Nanobody edits against a DUF3168 domain-containing protein

The surface this nanobody covers is a stretch of beta strands and adjoining loops, where hydrophobic side chains lie among charged and polar ones. It belongs to a DUF3168 domain-containing protein from a Methylobacteriaceae bacterium.

The target sequence, possibly a single domain of that protein: MIVDDATLDWLAALRAHLVADAALASIVGTDPASGAVKIFNRPPAHTALPYISFGDTAQRAFSTSDSYGQEILVDVHCWAMRQSDGNQSSATGTARQMMARVEAVVHMQPDLSGDRPALTIAGRNLLLAQVVERSQLVLDPDGETNHGYLRIAALIGHG

The starting nanobody: QVQLVESGGGLAQAGGSLRLSCAASGRTSSLKSTAWFRQPPGKEREFVAAGLWGIGITYYADSVKGRFTISRDNAKNTVYLQMNSLKPEDTAVYYCAASYEFILSFDELYDYWGQGTQVTVSS

The predicted pose of the binder on its target:
Amino acid sequence: MIVDDATLDWLAALRAHLVADAALASIVGTDPASGAVKIFNRPPAHTALPYISFGDTAQRAFSTSDSYGQEILVDVHCWAMRQSDGNQSSATGTARQMMARVEAVVHMQPDLSGDRPALTIAGRNLLLAQVVERSQLVLDPDGETNHGYLRIAALIGHG
Amino acid sequence: QVQLVESGGGLAQAGGSLRLSCAASGRTSSLKSTAWFRQPPGKEREFVAAGLWGIGITYYADSVKGRFTISRDNAKNTVYLQMNSLKPEDTAVYYCAASYEFILSFDELYDYWGQGTQVTVSS
């Protein structure tokens, strides 16, 4: 069977959903040159911390007895400055807040009692989205950038 | 809290069939996902099949598609794996896993696991 790859549609919907979340937008802020919320597929050179970027993707077909769909993985990377004391926001604290908020806003379970899509993809049937991996936070070699990622899986049915 | 017990493993000939059962006890009425994983000798555990109950989706690894079927009997709180057209490469310890959430093919997300049942397929 041929599966129409929904990866680009999922990336676009995921970015739009994350950008629209006011709490996440407040944490990452906007790029002063473009005015855009700092959630990027590919961040501009020298983007000021904090920001979010997308990483690797993978796609795998799934099937039922009479139908099929797609499972799509996307890595969402959170980048922040380190923090030097325990009573203020920190790069460790900020990156942790970003990861927690991304997870809260992308988690989507089917609701059997009704139509409850938290996120939609035009022309696609998004059935669920969930975080399947959470990295540890690590300092980058510059000693100033705290970095982590979430791996998000989406199940997209045919139709 | 849920307890899972697999049964139905054993020895089969290539081309034969086996039916595995995963009996659940405890707080079972809210389980949304059940999956089968297997660990072949000397290899890492791999996904076989999952049921996302209530939304009518079953999901299979490519290697078993068309040969294996996952199903559920709600009255018995039991999930089955019907294994047809068995091949020697299906030899593995088969594990049942379950969750109160809809979970995809990632074993790290399943909270409850059985002890496993051995399936051996001879040529």

All structures and binding changes are computed, not measured, with outcomes reflecting how a structure prediction model scores each interface. Numbering is sequential along each chain, not by an antibody scheme. Each candidate makes one edit to the template, the best nanobody so far.

What comes of leucine in place of Thr58, in CDR2? The score is about level, and the template stays. Threonine only grazes the target from Phe62 to Ser65, and leucine grazes just Ser63, so this position appears to contribute little.

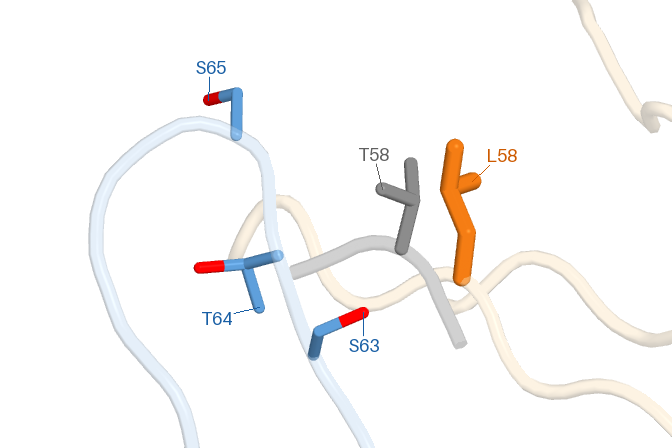
Leucine (orange) in place of Thr58 (gray), with target Ser63, Thr64 and Ser65 in blue. Here and below, any dashes link polar atoms that lie close in one sampled model; the text counts only contacts that most of the models share.

How does glutamine in place of Phe102, in CDR3, fare? The candidate is predicted to bind more weakly and is dropped. Phenylalanine rests against target Gln109, Pro110 and Leu128, while its backbone hydrogen-bonds to Gln109 and Gln130. The candidate cannot be placed reliably, so lost hydrophobic packing is only a plausible cause.

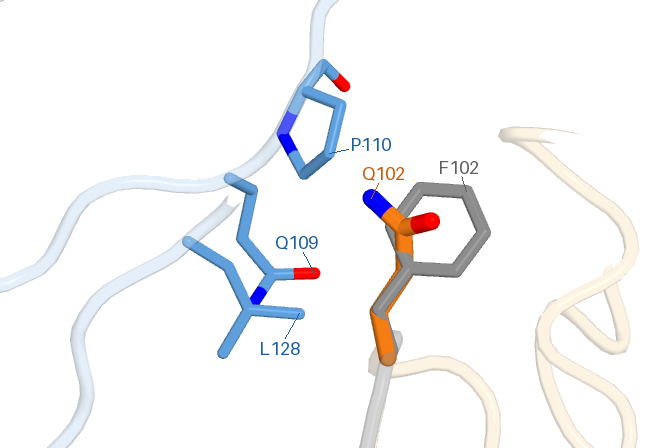
Glutamine in place of Phe102, laid onto the earlier pose, with target Gln109, Pro110 and Leu128.

What about valine in place of Leu104, also in CDR3? This candidate is far superior by the score and becomes the template. Leucine lies against target Glu71, Leu128 and Leu155, with a backbone hydrogen bond to Gln130. Valine meets target Phe62 and Glu71, and its backbone bonds to Glu71 instead. Binder Lys32 also gains a hydrogen bond to target Gln109, and binder Ser105 settles against target Arg60. The shorter, beta-branched side chain may let the loop seat differently along the strands.

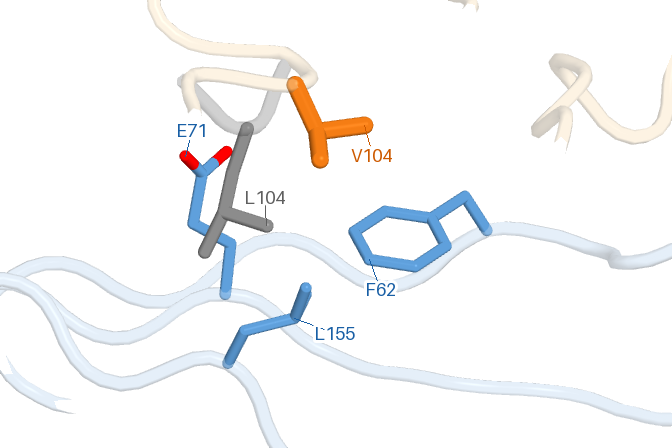
Valine in place of Leu104, the earlier binder laid onto the candidate's pose, with target Phe62, Glu71 and Leu155.

What does tryptophan in place of Tyr59 do in CDR2? It is computed to be roughly neutral and is not kept. Tyrosine covers target Phe62 and Thr64, and the larger ring also reaches Gly69, Leu127 and Leu155. Elsewhere, binder Lys65 gains a hydrogen bond and Lys32 loses one. Broader contact need not mean a better prediction.

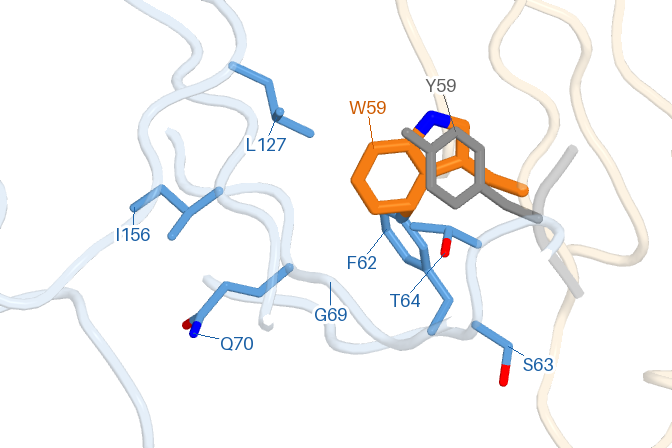
Tryptophan in place of Tyr59, with target residues including Phe62, Thr64, Gly69 and Leu127.

How does CDR3 respond to arginine in place of Ser105? The edit is computed to be strongly unfavorable and is discarded. Serine hydrogen-bonds through its backbone to target Arg60 and Glu71, and through its hydroxyl to Glu71. No dependable pose emerges with arginine, which may be too long for the site or be repelled by target Arg60.

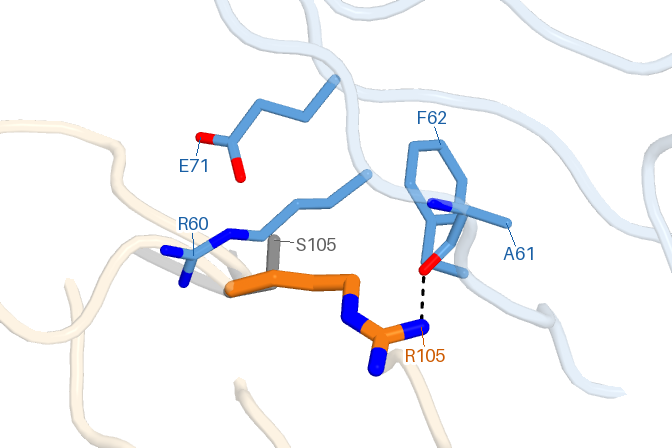
Arginine in place of Ser105, with target Arg60, Ala61, Phe62 and Glu71.

What follows from tryptophan in place of Phe106, next along the loop? The candidate is far inferior by the score, so phenylalanine stays. Both rings contact target Ala58, Gln59, Arg60, Glu71 and Leu73, and tryptophan even adds a hydrogen bond to Glu71. Binder Phe102 loses its contact with target Gln109, but the contacts hardly explain so large a drop.

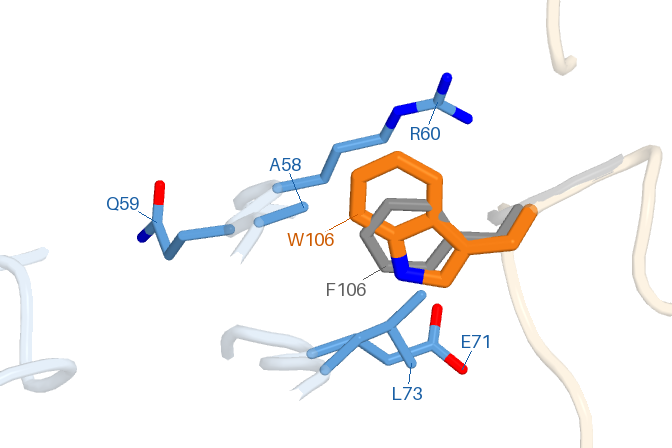
Tryptophan in place of Phe106, with target Ala58, Gln59, Arg60, Glu71 and Leu73.

What happens with lysine in place of Ser105? This candidate is predicted to bind much more weakly and is set aside. Serine's hydrogen bonds to target Arg60 and Glu71 give way to an uncertain pose. As with arginine, a long, positive side chain seems unsuited here, despite the nearby glutamate.

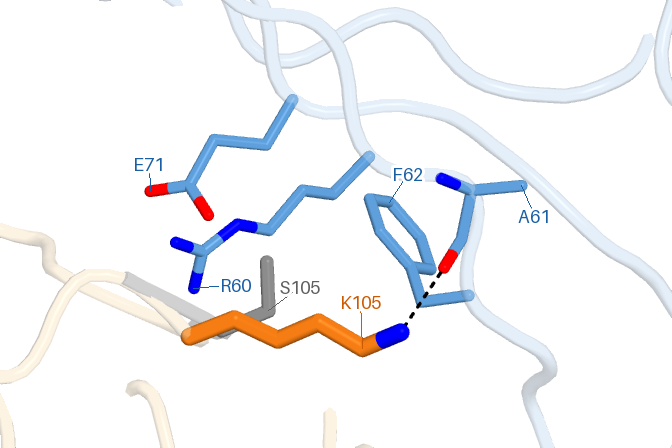
Lysine in place of Ser105, with target Arg60, Ala61, Phe62 and Glu71.

Where does asparagine in place of Ile103, in CDR3, lead? It is computed to be highly unfavorable, and the template stands. Isoleucine only brushes target Glu71, Gln130 and Val132, and asparagine brushes the first two. Yet binder Lys32 and Phe102 lose their hold on target Gln109, as does binder Ile55 on target Pro110. Isoleucine may help position the loops.

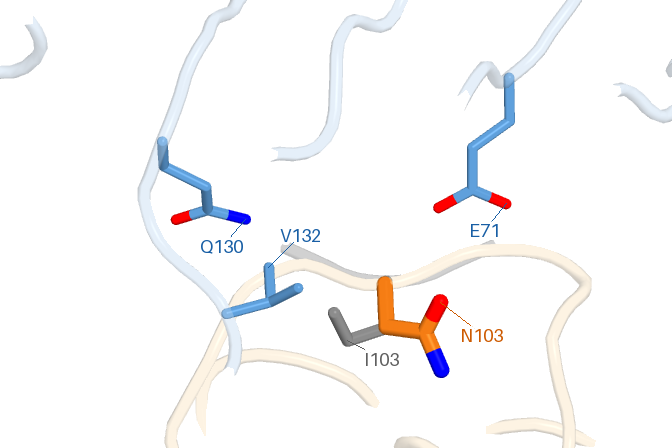
Asparagine in place of Ile103, with target Glu71, Gln130 and Val132.

How does methionine in place of Phe106 compare? By the score it is greatly inferior, and it is rejected. Phenylalanine spans target Ala58 to Arg60, Glu71 and Leu73, whereas the methionine candidate has no trustworthy placement. Together with the tryptophan result, this suggests that the patch selects for phenylalanine's size and shape, beyond hydrophobicity alone.

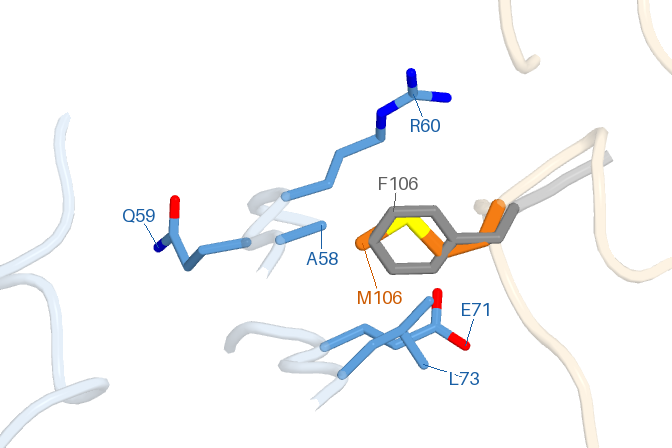
Methionine in place of Phe106, with target Ala58, Gln59, Arg60, Glu71 and Leu73.

And threonine in place of Ile103? The candidate is predicted to bind more weakly, so isoleucine remains. Threonine turns a glancing contact with target Glu71 into a hydrogen bond, but the same contacts with target Gln109 and Pro110 disappear as with asparagine. A hydrophobic residue seems preferred, and threonine's beta branch may account for the smaller loss.

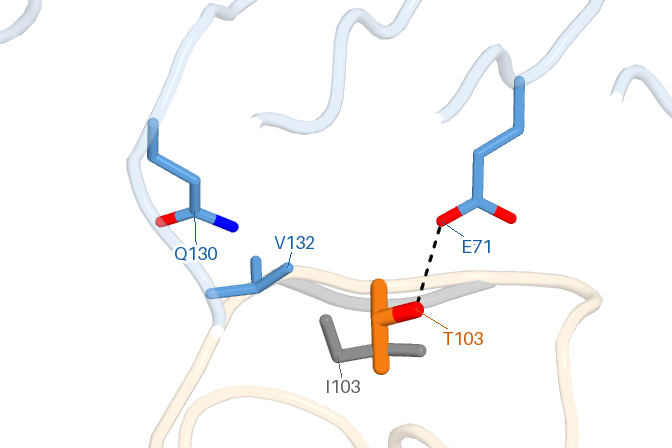
Threonine in place of Ile103, with target Glu71, Gln130 and Val132.

What is the effect of arginine in place of Ile57, in CDR2? The edit is computed to be favorable and enters the template. Isoleucine skims target Thr64 and arginine skims target Leu127, so the benefit is probably indirect. Binder Lys65 gains a hydrogen bond to the backbone of target Ser67, while binder Glu101 meets target Val132 and forms a salt bridge with Arg134. Contacts with target Gln109 and Pro110 are lost here too, so their loss alone cannot explain the Ile103 results.

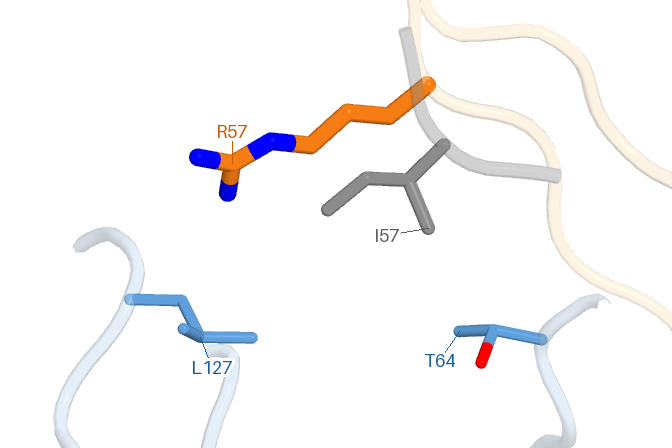
Arginine in place of Ile57, with target Thr64 and Leu127.

How does leucine in place of Lys32, in CDR1, turn out? It is inferior by the score and is left behind. Lysine now lightly touches target Gln130, while leucine makes no consistent contact. Binder Tyr59 parts from target Leu155, and binder Glu101 from target Val132, suggesting that lysine supports the neighboring loops.

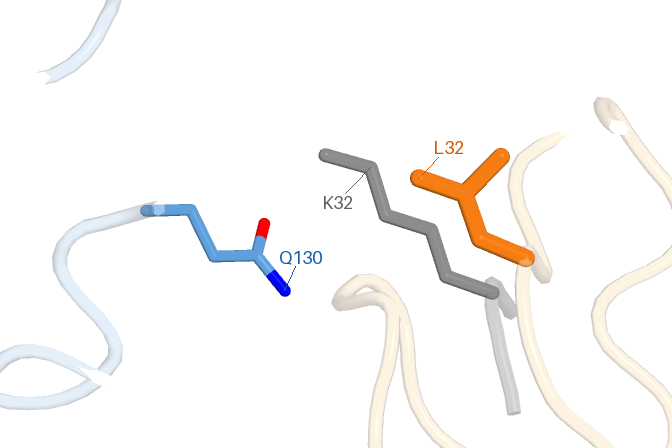
Leucine in place of Lys32, with target Gln130.

What results from phenylalanine in place of Leu52, in CDR2? The candidate is predicted to bind more tightly and takes over as the template. Leucine scarcely reaches target Leu155, whereas phenylalanine presses against it, and binder Tyr59 gives up that contact. The larger ring probably covers this hydrophobic spot better.

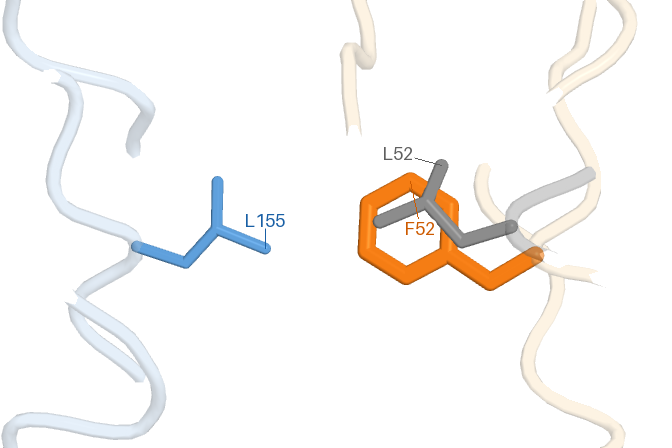
Phenylalanine in place of Leu52, with target Leu155.

What of leucine in place of Ile55, in the same loop? Predicted binding is essentially unchanged, and isoleucine is retained. In this template isoleucine again leans on target Pro110, while leucine finds no lasting partner. That contact appears dispensable.

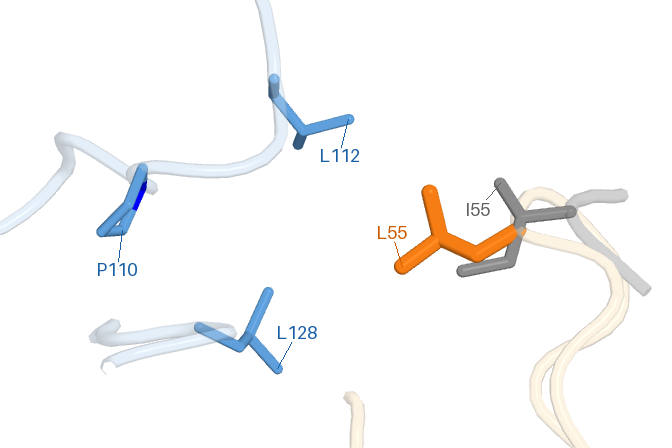
Leucine in place of Ile55, with target Pro110, Leu112 and Leu128.

How does the score respond to lysine in place of Glu101, in CDR3? The candidate is neither superior nor inferior, so the template holds. Both side chains lie against target Val132, although lysine brings a like charge near target Arg134, and binder Phe102 loses its packing against target Gln130. The aliphatic stem may matter more here than the charge.

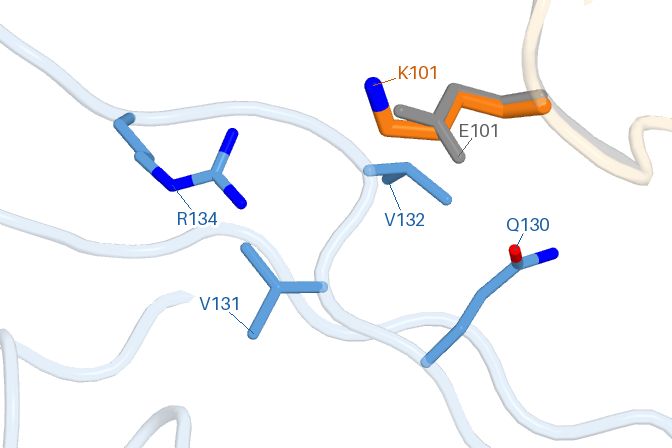
Lysine in place of Glu101, with target Gln130, Val131, Val132 and Arg134.

The best design overall carries valine in place of Leu104, arginine in place of Ile57 and phenylalanine in place of Leu52. It is far superior to the start by the score, and its interface is predicted with confidence.

Its sequence: QVQLVESGGGLAQAGGSLRLSCAASGRTSSLKSTAWFRQPPGKEREFVAAGFWGIGRTYYADSVKGRFTISRDNAKNTVYLQMNSLKPEDTAVYYCAASYEFIVSFDELYDYWGQGTQVTVSS

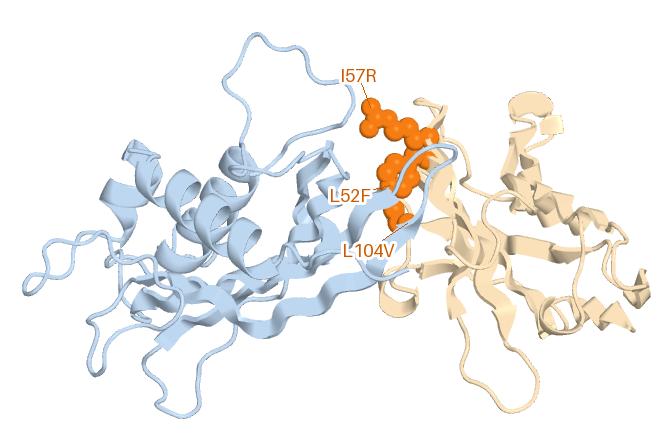
The whole final complex, with the target pale blue, the binder pale orange and side chains that differ from the start as orange spheres.

The predictions favor a binder whose CDR3 runs along the target's strands, making backbone hydrogen bonds to target Arg60, Glu71 and Gln130. In that loop they favor hydrophobic Phe102 and Ile103, compact Val104, small, hydrogen-bonding Ser105 and the phenyl ring of Phe106. In CDR2 they favor aromatic Phe52 against target Leu155 and arginine at position 57, and accept either tyrosine or tryptophan at 59 over target Phe62. Binder positions 55, 58 and 101 tolerate the edits tried. The predictions argue against polar replacements at binder positions 102 and 103, long positive side chains at 105, tryptophan or methionine at 106, and leucine at 32.